# Design review: a minibinder against the molybdopterin synthase sulfur carrier subunit

Target, the molybdopterin synthase sulfur carrier subunit from unclassified Elusimicrobiota: MAKVTVMIYTTLRKNLGTAKLELAGGNVREILDRLCDYKNPGVEDLIHDPEGNIRQHFVLTLNSEILDNKKTASVPVKDGDILHVFPPVSGG

Starting binder, 63 residues: SRYILDRVILQLIKLAENGTISDAESDRKASIAMSAVAKDPDPDNFSPETMAFLEEMLRELEQ

A model of the two together, with the target as the first chain:
Amino acid sequence: MAKVTVMIYTTLRKNLGTAKLELAGGNVREILDRLCDYKNPGVEDLIHDPEGNIRQHFVLTLNSEILDNKKTASVPVKDGDILHVFPPVSGG
Amino acid sequence: SRYILDRVILQLIKLAENGTISDAESDRKASIAMSAVAKDPDPDNFSPETMAFLEEMLRELEQ
Repeated sequence: MAKVTVMIYTTLRKNLGTAKLELAGGNVREILDRLCDYKNPGVEDLIHDPEGNIRQHFVLTLNSEILDNKKTASVPVKDGDILHVFPPVSGG
Repeated sequence: SRYILDRVILQLIKLAENGTISDAESDRKASIAMSAVAKDPDPDNFSPETMAFLEEMLRELEQ
């Protein structure tokens, strides 16, 4: 497993109360799953739809390269990687 | 298309990493960009108004 710095933006930053976390995983999907578990419960619905997929309009970058939200499990991570997470902003 | 949003986001990351804008300012601008696309749920079909807004935002960030 690799230690990844996760930079947190928009509604996630407000919900979690922090601008960044260090999380461990083997791929981007695992890092996002750890993020969902970080502060217990309210984060899962911000990141995933009811089917467990990453919500539309998330912008994810790994080391400043845009990721395909549908293929995060196929994206390996290594120690020192930086993941930026920009969730959608909604009024409801 | 989604390209313009991606470009805005990448520019915000760049400006924050090089110190041109603060981290708090990058978060504020990211919130503005993500709010603008919220009314257009299909990233392959942003409205002309949404596209124009993001293009202007990107132009300002690249100055």

The site centred on target strand residues Val59, Thr61, His84 and Phe86, which binder helix 1 covered along with nearby Ser64 and Ile66. Binder helix 2 ran from the target's Tyr9, Thr10 and Arg13, past Phe86 and Val89, to His57, which the following binder loop also touched.

All structures and binding effects described here were computational predictions, not measurements. Each candidate was made from and compared with the reference, the best design up to that point.

1. D27N+F46Y ranked far lower than the starting design. Binder Asp27, on helix 2, had formed a salt bridge with target Arg13 and a hydrogen bond to the Thr10 backbone, while binder loop residue Phe46 had rested against target His57. The candidate could not be placed reliably. Losing the charge opposite the arginine was a plausible cause, though the added tyrosine hydroxyl may also have mattered.

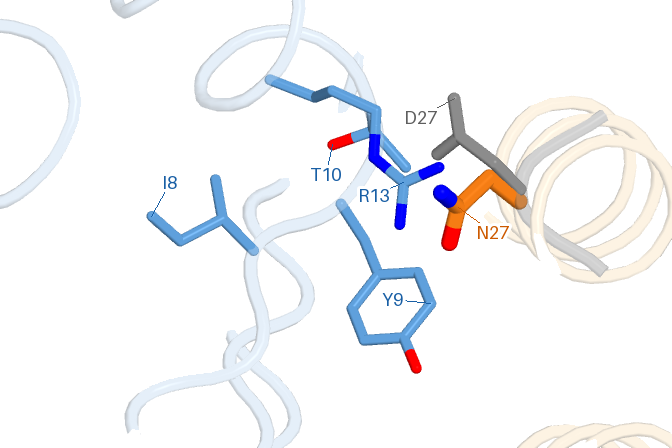
D27N overlaid on the reference pose, with the old side chain gray, the new one orange and target Tyr9, Thr10 and Arg13 blue. The close-ups each come from a single predicted structure, whose polar contacts are dashed; the description keeps to bonds found in a majority of the models.

2. I9R+I13N had a strongly negative predicted effect. Both isoleucines sat on binder helix 1, Ile9 against target Val59 and Phe86, and Ile13 against target Thr61, His84 and Phe86. No dependable binding mode emerged. Charged and polar side chains are costly to remove from water, and this largely nonpolar surface probably offered little in return.

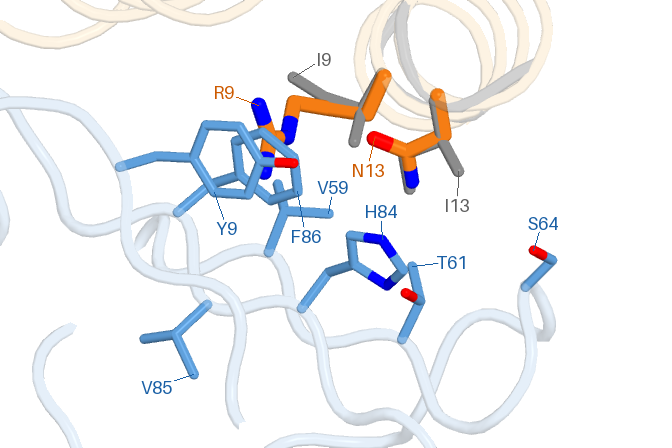
I9R+I13N on the reference pose, near target Val59, Thr61, His84 and Phe86.

3. With I9Y+S31N, the design ranked much lower. Binder Ile9 had fitted against target Val59 and Phe86, whereas Ser31, on binder helix 2, had only grazed target Thr10 and Val89. The new complex was too uncertain to inspect. Crowding by the larger tyrosine seemed the likelier explanation, but neither substitution was tested alone.

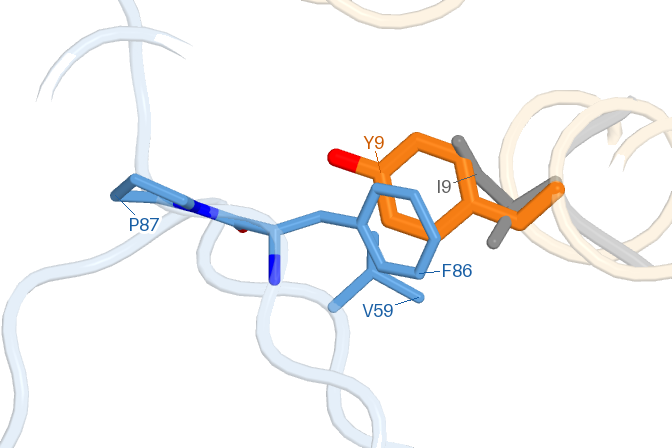
I9Y superimposed on the reference pose, with target Val59, Phe86 and Pro87.

4. The predicted effect of D23S+F46I was large and negative. Asp23, on binder helix 2, had supplied another salt bridge to target Arg13, which a short, neutral serine cannot make. Isoleucine also removed the binder's aromatic ring beside target His57. With no trustworthy pose for the candidate, either loss could have been responsible.

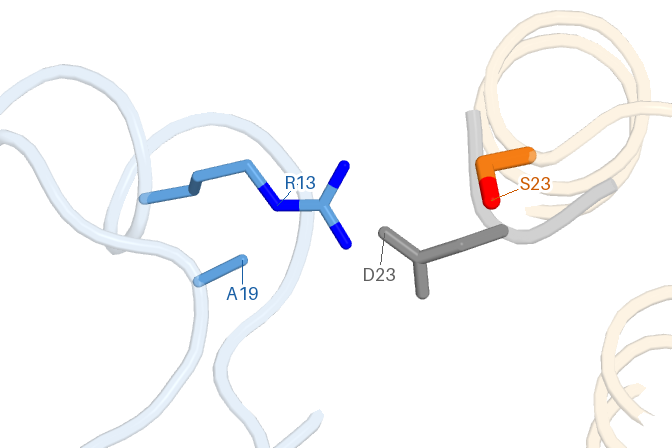
D23S beside target Arg13 and Ala19.

5. D23I+F46M also ranked far lower. The substitutions put a hydrophobic residue where binder Asp23 had paired with target Arg13, and a flexible chain where binder Phe46 had met target His57. The binder's placement was again unresolved. Both replacements for Asp23 lacked its charge, but both came with a change at position 46, so the need for that charge remained an inference.

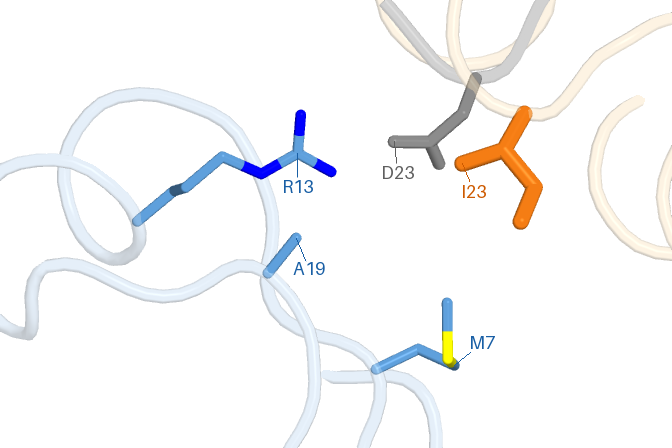
D23I with target Met7, Arg13 and Ala19.

6. For D6Y+D27N, the predicted effect was strongly negative. Tyr6, on binder helix 1, touched target Ile66 as the aspartate had. Binder Asn27 still lay against target Tyr9 and Arg13 and hydrogen-bonded to the Thr10 backbone, but the salt bridge was gone. Hydrogen bonds from binder Arg2 to target Phe58 and from binder Asp40 to target His57 also disappeared. An amide apparently preserved the local fit without replacing the charge.

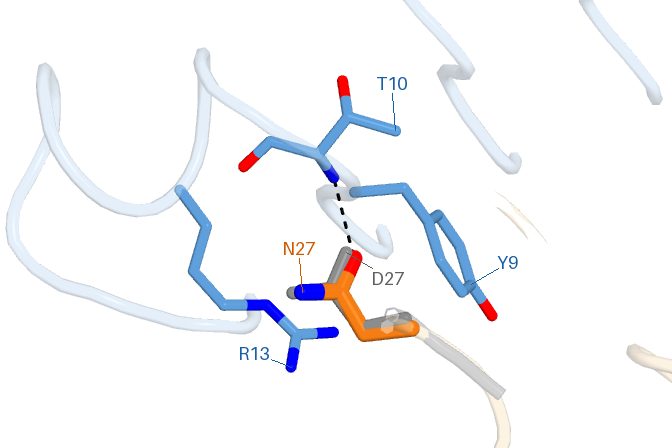
D27N facing target Tyr9, Thr10 and Arg13.

7. D6Y+P43E ranked higher and became the reference. Binder Tyr6 now reached target Val59 as well as Ile66, and an aromatic ring plausibly suited those aliphatic residues better than a carboxylate. In the binder loop, Glu43 kept the contact that proline had made with target His57. Neither substitution could take sole credit, although the presence of Tyr6 here pointed to D27N as the liability in candidate 6.

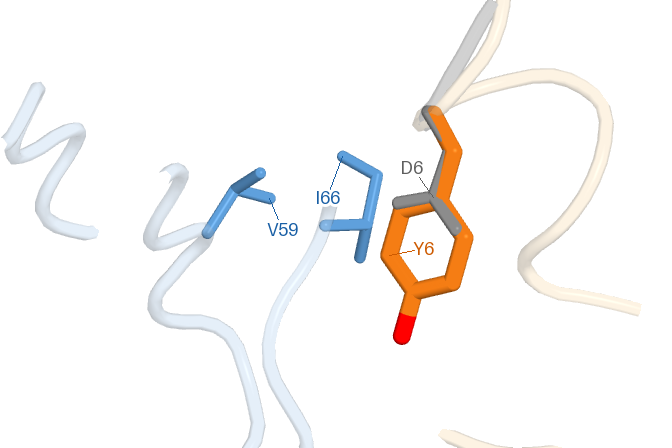
D6Y against target Val59 and Ile66.

8. A16E+A38G ranked about level with the reference and was not kept. Ala16, on binder helix 1, had made no stable target contact, whereas glutamate reached far enough to hydrogen-bond to target Tyr9. Binder position 38 only brushed target Val89 before and after. Binder Asp27 lost its packing against target Tyr9, and either this or glycine's tendency to loosen a helix may have offset the new bond.

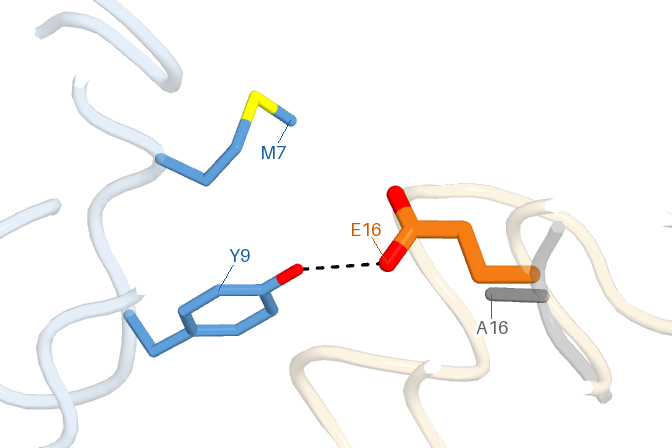
A16E near target Met7 and Tyr9.

9. Y6I+L10F produced a large negative predicted effect. On binder helix 1, Tyr6 had covered target Val59 and Ile66, and Leu10 had met target Ser64 and Ile66. Although both replacements were hydrophobic, no reliable complex was obtained. Shape probably mattered here, since a ring was removed from one turn of the helix and another added to the next.

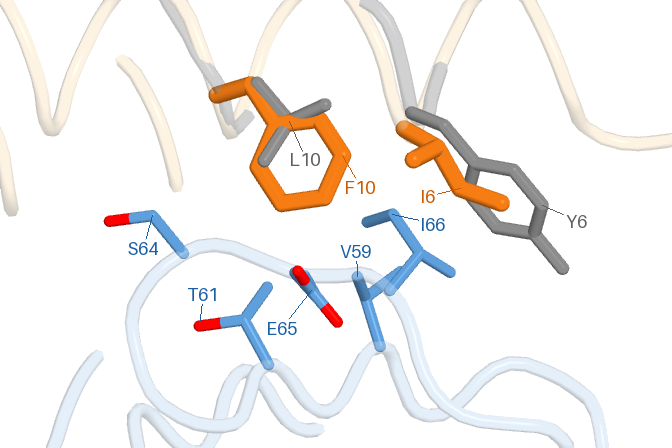
Y6I+L10F laid onto the reference pose, with target Val59, Ser64 and Ile66.

10. The candidate carrying R2K+I9F ranked far lower. In the reference, Arg2 on binder helix 1 hydrogen-bonded to the backbone of target Gln56, but lysine found no lasting partner. Binder Phe9 still contacted target Val59 and Phe86, while binder Met34 lost both. The ring may have displaced the methionine, consistent with the crowding suspected for tyrosine at position 9, though the lost hydrogen bond could also have contributed.

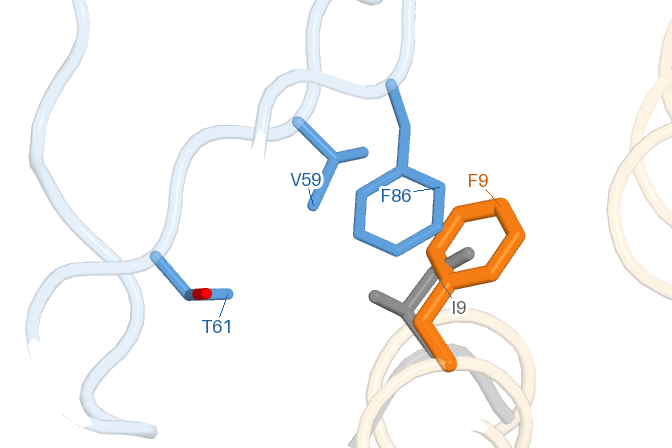
I9F among target Val59, Thr61 and Phe86.

11. A16E+D40N had a positive predicted effect, and both substitutions were carried forward. Binder Glu16 again hydrogen-bonded to target Tyr9. In the binder loop, Asp40 had only skimmed target His57 in the reference, whereas Asn40 bonded to it through the main chain, perhaps because the neutral residue favored a suitable loop shape. Given candidate 8, the glutamate's bond did not by itself guarantee a gain.

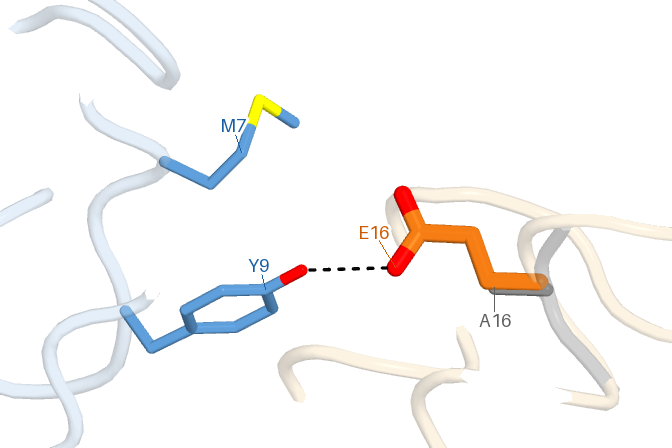
A16E alongside target Met7 and Tyr9.

12. D27N+E43P ranked much lower than the new reference. Binder Asp27 had held its salt bridge to target Arg13, and binder Glu43 by now lay against target Gln56 and His57, hydrogen-bonding to the latter's backbone. The candidate had no credible pose. Asparagine lacks the charge and proline the hydrogen-bonding side chain, so both ends of the interface may have suffered.

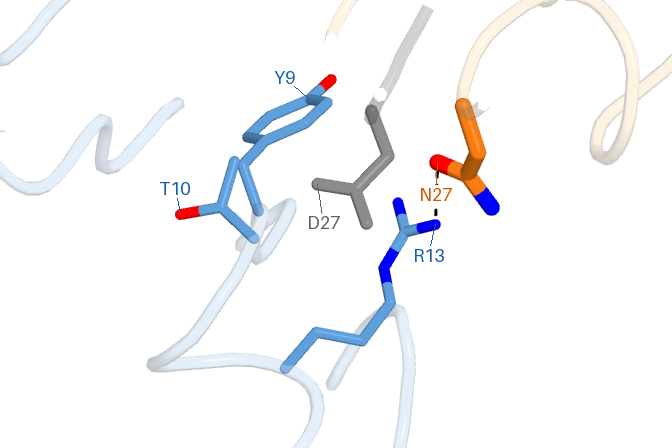
D27N shown with target Tyr9, Thr10 and Arg13.

13. The predicted effect of E16R+D42N was negative. Binder Arg16 made only glancing contact with target Met7 and Tyr9, giving up glutamate's hydrogen bond. Binder loop position 42 had no steady partner in either form, yet binder Asn40 lost its bond to target His57, and binder Met34 lost contact with target Pro88. The target tyrosine may have preferred a hydrogen-bond acceptor, but an indirect effect through the loop was also possible.

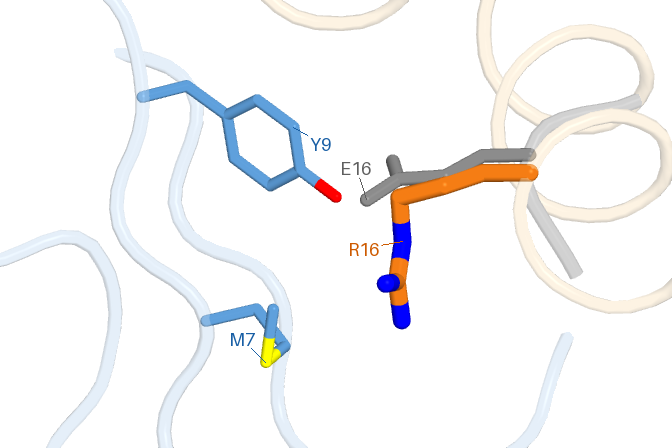
E16R next to target Met7 and Tyr9.

14. I13F+D27E ranked far lower. Binder Ile13 had nestled against target Thr61, His84 and Phe86, while binder Asp27 had engaged both target Arg13 and the Thr10 backbone. Each substitution kept the chemical class but added size, and the binder could no longer be positioned with confidence. The ring may have been too bulky, or the acid too long to satisfy both partners.

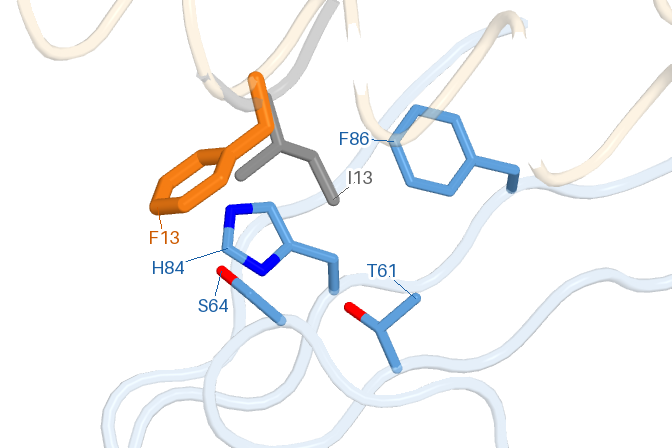
I13F on the reference pose, with target Thr61, Ser64, His84 and Phe86.

15. With I32K+S35K, the design ranked higher and replaced the reference. On binder helix 2, Ser35 had touched only target Val89. Lys35 kept that contact, extended to target Gly92 and hydrogen-bonded to the Gly91 backbone. Binder Met34 traded its packing against target Val59 and Val89 for a main-chain hydrogen bond with the Val89 backbone. A long donor side chain plausibly suited the exposed carbonyls of the target's tail. Binder position 32 had no stable contact before or after, though an indirect benefit from making it polar could not be excluded.

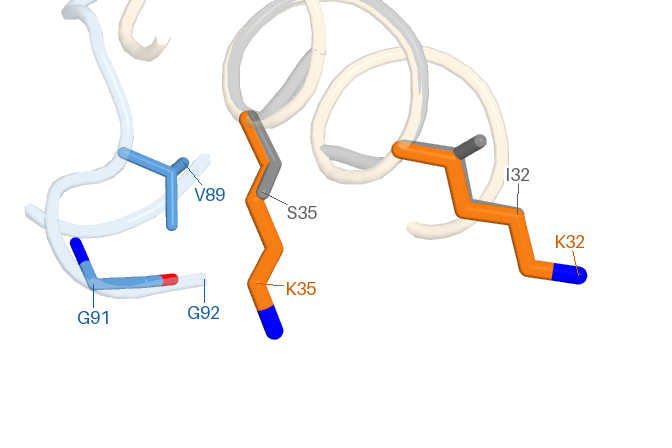
I32K+S35K with target Val89, Gly91 and Gly92.

16. V37A+E43P had a strongly negative predicted effect. Val37, on binder helix 2, had packed against target His57 and bonded to it through the backbone, but alanine hardly reached it. Binder Pro43 still touched target Gln56 and His57, without glutamate's hydrogen bond. Binder Met34 regained target Val59 but lost Thr10, Pro87 and the bond to Val89, suggesting that poorer support around the histidine had shifted the helix.

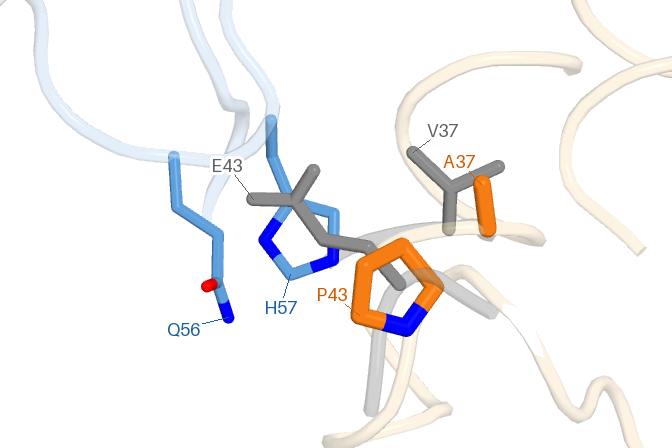
V37A+E43P around target Gln56 and His57.

17. I13N+P41N ranked much lower. Binder Ile13 had covered target Thr61, His84 and Phe86, and the backbone of binder loop residue Pro41 had hydrogen-bonded to target Gln56. No convincing arrangement was found for the candidate. As in candidate 2, asparagine was probably too polar for that surface, and removing proline may also have loosened the loop.

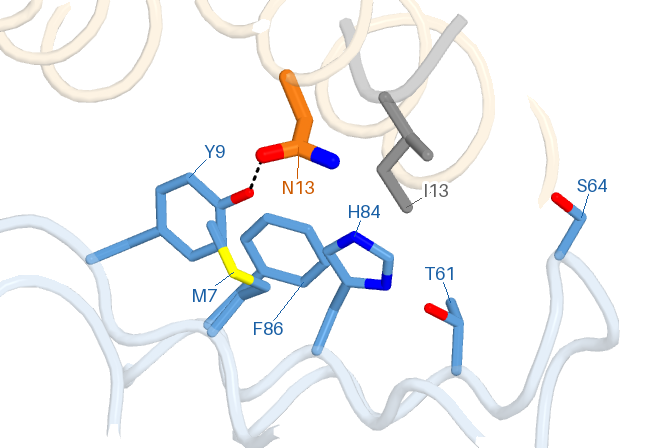
I13N near target Thr61, His84 and Phe86.

Candidate 15 was the best design overall: SRYILYRVILQLIKLEENGTISDAESDRKASKAMKAVAKNPDEDNFSPETMAFLEEMLRELEQ

It carried D6Y+A16E+I32K+S35K+D40N+P43E, ranked far higher than the starting design and had a confidently predicted interface.

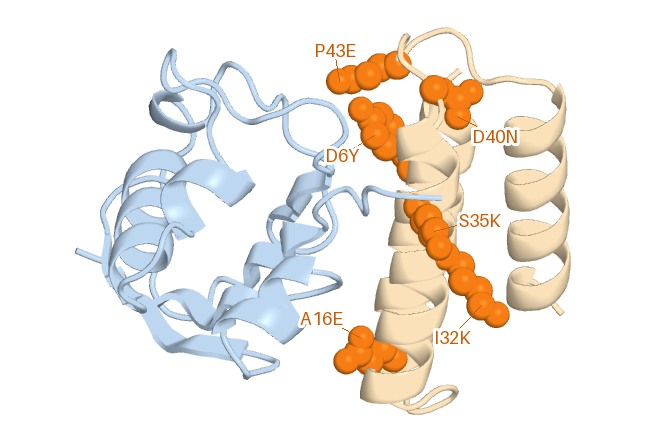
The final complex, with the target pale blue, the binder pale orange and the side chains that differ from the start as orange spheres.

The predictions favored a closely fitted nonpolar centre: binder Leu5, Tyr6, Ile9, Leu10 and Ile13 across the target surface bearing Val59, Ile66 and Phe86, supported by binder Ala30 and Met34. At one edge they favored binder Asp23 and Asp27 opposite target Arg13, with an acceptor such as binder Glu16 reaching target Tyr9. Elsewhere, the preferred design offered a long donor, Lys35, to the target's tail, and surrounded target Gln56 and His57 with packing and hydrogen bonds from binder Val37, Asn40, Pro41 and Glu43.

Because substitutions came in pairs, preferences at single positions remained inferences. On the binder, the predictions disfavored polar or aromatic residues at 9 and 13, loss of charge at 23 or 27, and a longer acid at 27. They also went against Y6I+L10F, arginine at 16, alanine at 37 and a return to proline at 43.